# An antibody Fv against a RimJ/RimL N-acetyltransferase

The target was a RimJ/RimL family protein N-acetyltransferase from Lentibacter algarum.

Target sequence: MSAPLIPVIETERLRLRGPKVNDLAPLTAFFETEGSAFVGGPMSAGATQTAMLSTIGSWALYGYGLWHVAIRATDRFIGWVGLLPRADKPEPSFAGAIMTADQRQGYALEAGRAALSHLTGQMNRFAPVTYIDAKNVPSLRAASQLGFAQEAADEAEITLRYVGRAA

Starting Fv, numbered sequentially along each chain: VH: EVQLQQSGAELVKPGASVKLSCTASGFIFSKNNLHWVKQRPEQGLEWIGRIDLRKGKIRYDPKFQGKATITADTSSNSAYLQVSSLTSEDTAVYYCARDGDGLRVMAYWGQGTSVTVSS VL: DIQMTQTTSSLSASLGDRVTISCRASQDVLNWINWYQQKPDGTVKLLIYYASRLQSGVPSRFSGSGSGTDYSLTISNLEQEDVATYFCQQNFLTKVTFGGGTKLEIK

All structures and binding outcomes here were computed, and none was measured.

## CDR-H3 and the target strand at Gln150

Heavy L103S/R104Q ranked far lower than the starting design, which served as the first baseline. Heavy Arg104 had hydrogen-bonded to target Gln150, both backbone to backbone and through its side chain, and lay along target Gln150 to Ala153. Heavy Leu103 had only grazed the target. The variant could not be placed reliably, so its contacts offered no explanation.

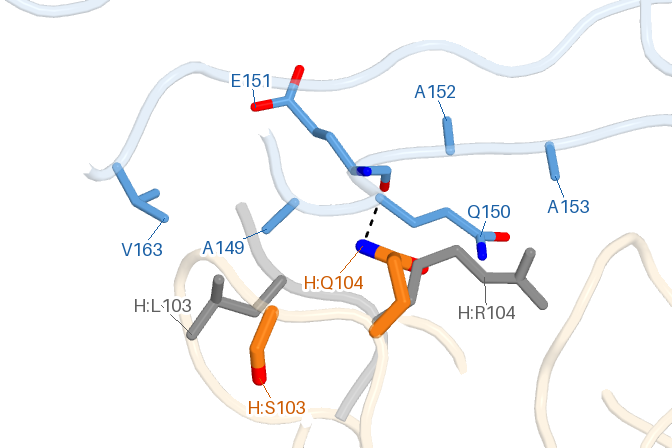
Heavy L103S/R104Q beside target Ala149 to Ala153 and Val163, with old side chains in gray, new ones in orange and target residues in blue. In every panel, a dashed line is a polar contact in that particular model; the text follows the consensus of the predictions, so the two can differ.

Heavy R104G with light D28E scored level with the baseline, which was kept. Heavy Gly104 made no lasting contact, but heavy Leu103 took over the backbone pairing with target Gln150 and packed against Gln150 and Ala152. Light Glu28 preserved the salt bridge to target Arg141. The backbone pairing therefore seemed to matter more than the arginine itself.

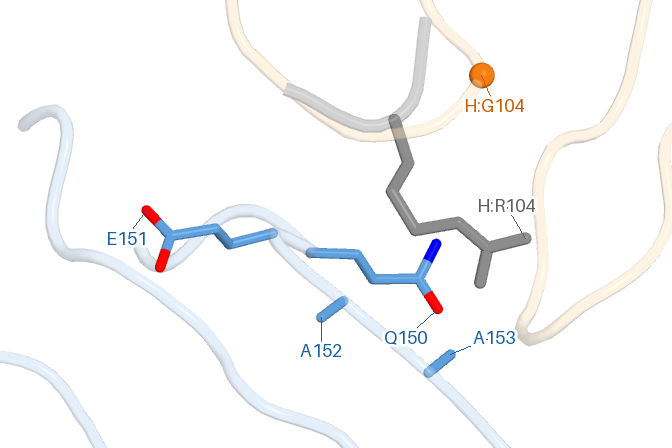
Heavy R104G beside target Gln150 to Ala153.

Heavy G102L/R104K with light L30I was a far poorer predicted binder. In the baseline, heavy Gly102 sat just within reach of target Gln150 and Glu151, while light Leu30 rested on target Leu140 and Arg141 and hydrogen-bonded to Ser144 through its backbone. No dependable binding arrangement emerged, and no single edit could be blamed.

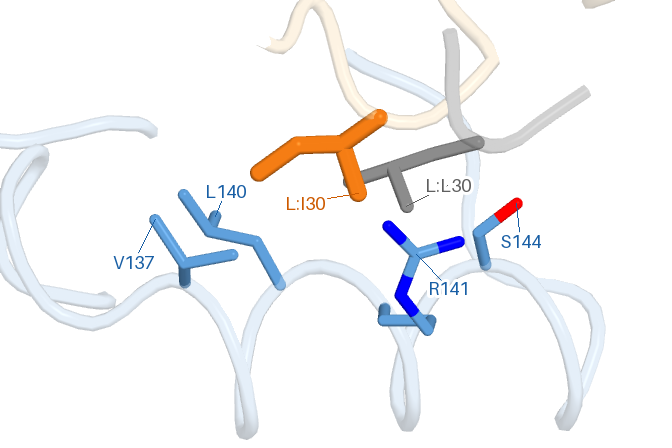
Light L30I near target Val137, Leu140, Arg141 and Ser144.

## The light-chain loops and the surrounding rim

Light Y50A ranked higher and became the baseline. The tyrosine had packed on target Ala149 and hydrogen-bonded to the Gln150 backbone, whereas alanine held no steady contact. However, light Arg53 gained a hydrogen bond to the backbone of target Val163. Removing the ring may have let CDR-L2 settle differently among its current neighbors.

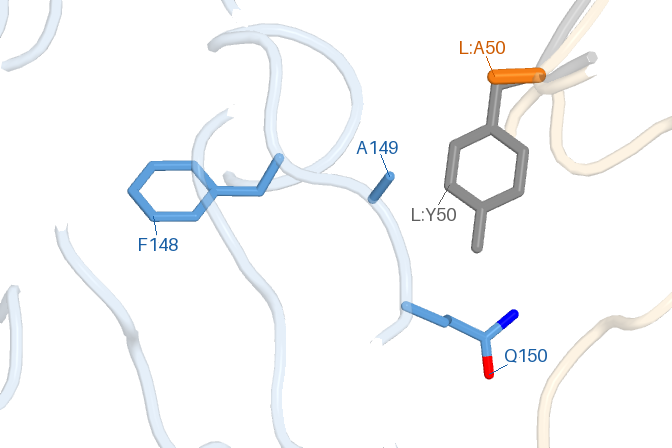
Light Y50A beside target Phe148, Ala149 and Gln150.

Light W32Y was strongly disfavored by the calculation. Tryptophan had spanned target Leu140 and Ser144 on the helix and Gln150 and Leu160 on the strands. Tyrosine no longer reached Leu140, and light Arg53 lost its bond to target Val163. In this setting, the smaller ring probably covered too little of the surface.

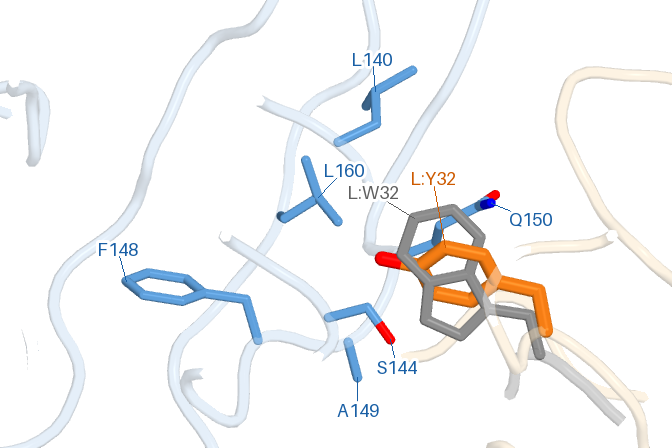
Light W32Y among target Leu140, Ser144, Phe148 to Gln150 and Leu160.

Heavy R59K with light T94G scored far below the baseline. Heavy Lys59 did not keep the arginine's salt bridge to target Glu155, and light Gly94 gave up the threonine's packing on target Asp154. Heavy Arg104 also lost its side-chain bond to target Gln150. The edits were not separated, so the cost could not be assigned.

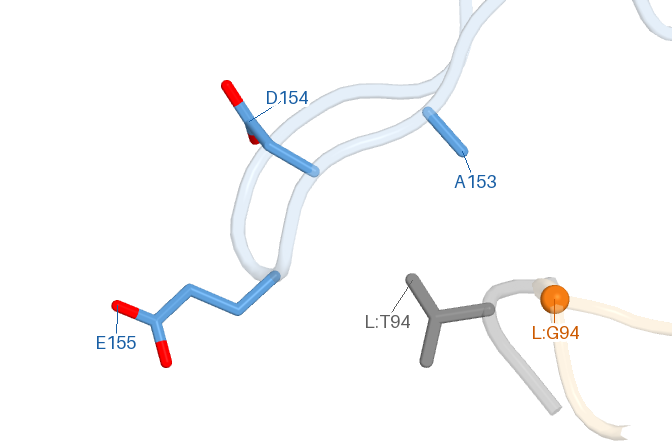
Light T94G near target Ala153, Asp154 and Glu155.

Light R53H/L93K was a better predicted binder, and both edits were carried forward. Light Arg53 had bonded to the backbones of target Val163 and Gly164; histidine kept the Gly164 bond and packed on both residues. Light Lys93 retained the leucine's packing on target Ile158, adding a hydrogen bond to the Ala134 backbone and one from its own backbone to Gln150. Lysine plausibly suited a site with room for both a hydrocarbon stem and a polar tip. Light Trp32 also gained a bond to the target Phe148 backbone, and light Tyr49 packed on Val163.

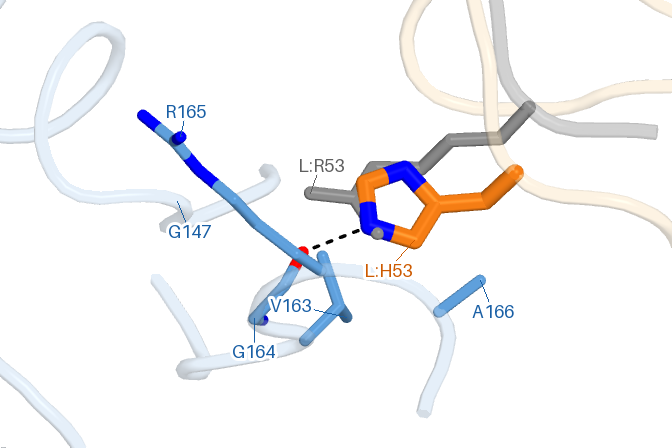
Light R53H near target Gly147 and Val163 to Ala166.

## CDR-H3 and the acidic residues

Heavy R104S scored above the baseline and replaced it. Serine kept the backbone pairing with target Gln150 and the packing on Gln150 and Glu151, while shedding the side-chain hydrogen bond and the Ala152 contact. Heavy Leu103 now packed on target Ala149, although light Trp32 drew away from Gln150. A small side chain apparently sufficed to hold the loop against the strand.

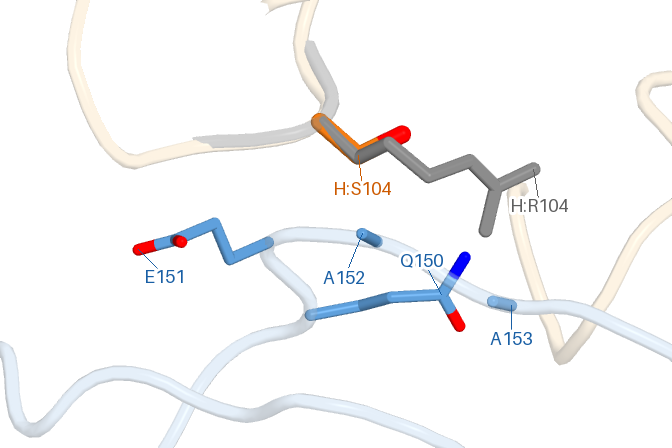
Heavy R104S beside target Gln150 to Ala153.

Heavy R59D/G102D ranked about the same and was not adopted. Heavy Asp59 lost the salt bridge to target Glu155, and heavy Asp102 put a negative charge near target Glu151, which glycine had only brushed. Both changes looked unfavorable, and the contacts did not explain why they were tolerated.

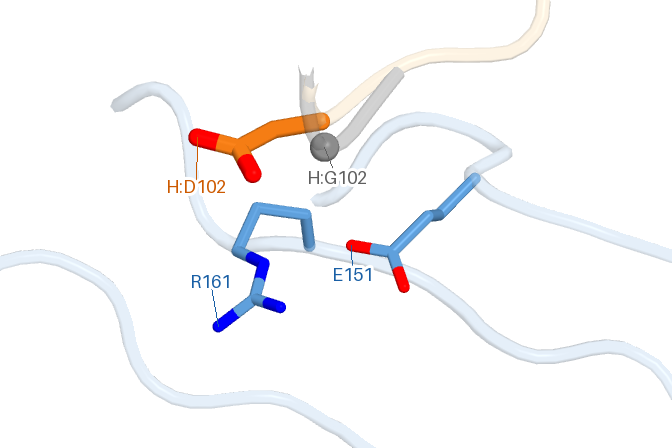
Heavy G102D near target Glu151 and Arg161.

## Light position 32 between helix and strands

Light W32Y, applied to the updated baseline, ranked lower. Tyrosine packed on target Ala149, Gln150 and Leu160, but lost the tryptophan's contacts with Leu140 and Ser144 and its hydrogen bond to the Phe148 backbone. Light Phe92 picked up Leu140, apparently without making up the difference.

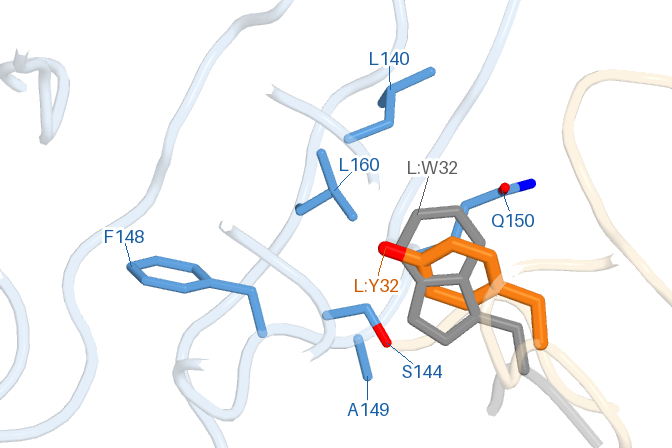
Light W32Y among target Leu140, Ser144, Phe148 to Gln150 and Leu160.

The calculation strongly disfavored light D28E/W32I/H53V. Light Glu28 still paired with target Arg141, and light Phe92 again met Leu140. Light Ile32, however, packed only on target Gln150, and light Val53 scarcely reached Val163. Neither aliphatic side chain could donate the hydrogen bonds that the rings had made to the target backbone, a likely contributor to the drop.

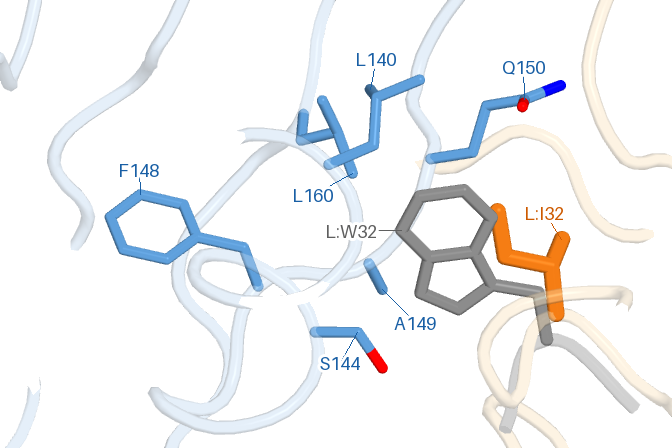
Light W32I among target Leu140, Ser144, Phe148 to Gln150 and Leu160.

## The heavy-chain loops and CDR-L3

Heavy R59Y/G102T was favored by the calculation and became the baseline. Heavy Tyr59 exchanged the salt bridge with target Glu155 for a hydrogen bond and packing, while heavy Thr102 remained as peripheral as the glycine. Heavy Arg50 gained a bond to the target Ala153 backbone, heavy Lys55 a salt bridge to Asp154, and heavy Leu103 packing on Arg161. The benefit may have come from a closer fit of CDR-H2, though neither edit was isolated.

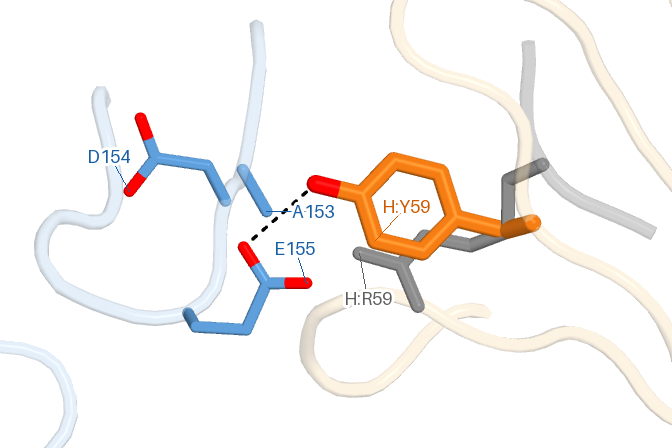
Heavy R59Y near target Ala153, Asp154 and Glu155.

Heavy L103Q with light K93H scored below the baseline. Heavy Leu103 had packed on target Ala149, Arg161 and Val163, which the polar glutamine merely skimmed. Light His93 lost the lysine's bonds to target Ala134 and Gln150 and its packing on Ile158. Heavy Tyr59 also lost its bond to target Glu155, and light Tyr49 left Val163, suggesting a general loosening.

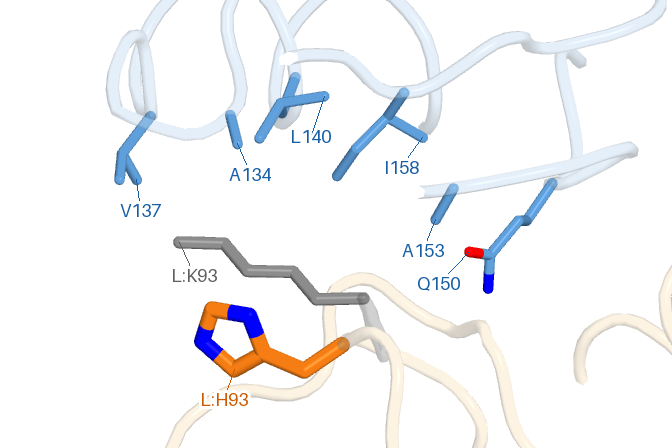
Light K93H near target Ala134, Val137, Leu140, Gln150, Ala153 and Ile158.

## CDR-L1, CDR-L2 and the adjacent framework

Light N31D/Y49F left the ranking essentially unchanged, and the baseline stayed. Light Asp31, like the asparagine, made only glancing contact with target Ser144. At framework position 49, phenylalanine packed on target Val163 as tyrosine had.

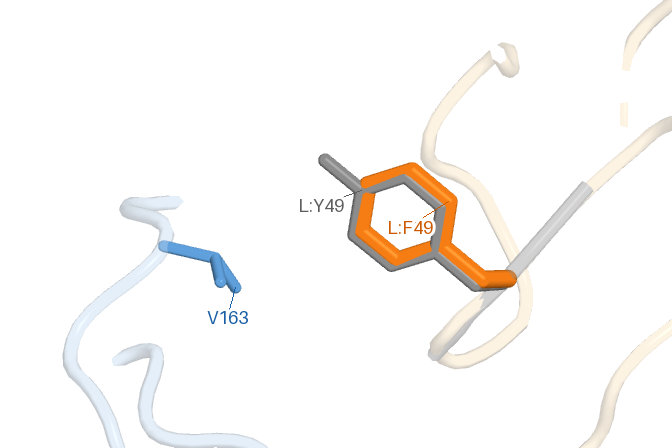
Light Y49F beside target Val163.

Light Y49F alone also scored level with the baseline and was not retained. The ring still rested on target Val163, so the hydroxyl appeared dispensable.

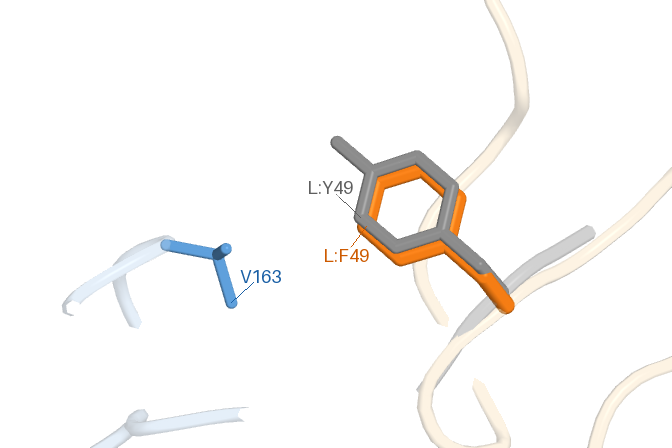
The single edit light Y49F beside target Val163.

Light N31A/W32Y/A50Y ranked higher and was carried forward. Light Ala31 stayed marginal to target Ser144. Light Tyr32 packed on target Ser144, Ala149, Gln150 and Leu160 and kept the Phe148 backbone bond, leaving Leu140 to light Phe92. Light Tyr50, where alanine had hardly touched Ala149, now bonded to the backbones of target Ser144 and Phe148 and packed on Ser144, Gly147 to Ala149 and Val163. Heavy Leu103 lost its packing on target Arg161, and light Tyr49 its packing on Val163.

Light Tyr32 had been disfavored beside Ala50, and removing light Tyr50 had helped beside Trp32. The two tyrosines may therefore have fitted together in a way that tryptophan and tyrosine could not, although N31A and earlier edits had also changed the setting.

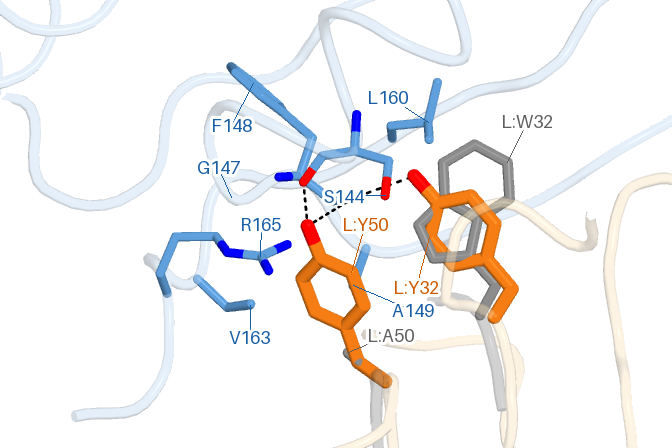
Light W32Y/A50Y near target Ser144, Gly147 to Ala149, Leu160, Val163 and Arg165.

Light D28T/L30I was a poorer predicted binder. Light Ile30 kept the leucine's contacts with target Leu140, Arg141 and Ser144, and added packing on Ser144. Neutral light Thr28 could not form the salt bridge to Arg141, making the lost charge the likelier cause.

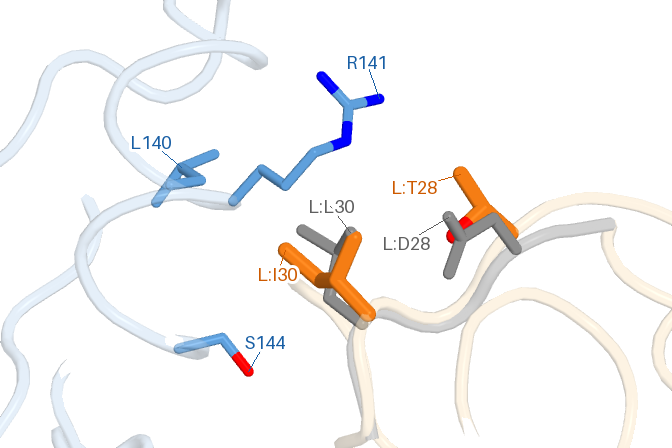
Light D28T/L30I beside target Leu140, Arg141 and Ser144.

## The resulting interface

The best design carried heavy R59Y/G102T/R104S and light N31A/W32Y/R53H/L93K, with light position 50 back at tyrosine. It ranked far higher than the start, and its interface was predicted with confidence.

Final Fv: VH: EVQLQQSGAELVKPGASVKLSCTASGFIFSKNNLHWVKQRPEQGLEWIGRIDLRKGKIYYDPKFQGKATITADTSSNSAYLQVSSLTSEDTAVYYCARDGDTLSVMAYWGQGTSVTVSS VL: DIQMTQTTSSLSASLGDRVTISCRASQDVLAYINWYQQKPDGTVKLLIYYASHLQSGVPSRFSGSGSGTDYSLTISNLEQEDVATYFCQQNFKTKVTFGGGTKLEIK

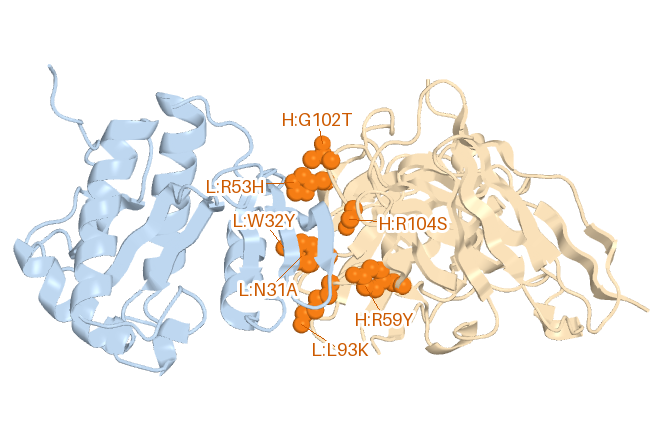
The final complex, with the target in pale blue, the binder in pale orange and side chains that differ from the start as orange spheres.

The predictions favored an interface centered on target Gln150, held by the backbones of heavy Ser104 and light Asn91 and Lys93. A small residue suited heavy 104, next to a hydrophobic heavy Leu103 on target Ala149 and Val163. Light 32 and 50 did best as paired tyrosines that covered the helix and strands and bonded to exposed target backbone. Light Leu30 and Phe92 covered target Leu140, light His53 met Val163 to Ala166, and light Lys93 reached across Ile158 to Ala134.

At the edges, the favored design placed an acid at light 28 against target Arg141. It met target Asp154 and Glu155 with heavy Lys55, Lys57 and Tyr59 and light Thr94. Light 31 tolerated substitution, and light 49 needed no hydroxyl.

The calculations argued against shrinking light Trp32 while light 50 was alanine. Less certainly, because these edits came in combinations, they also disfavored aliphatic residues at light 32 and 53, a neutral light 28, histidine at light 93, glycine at light 94 and polar replacements for heavy Leu103.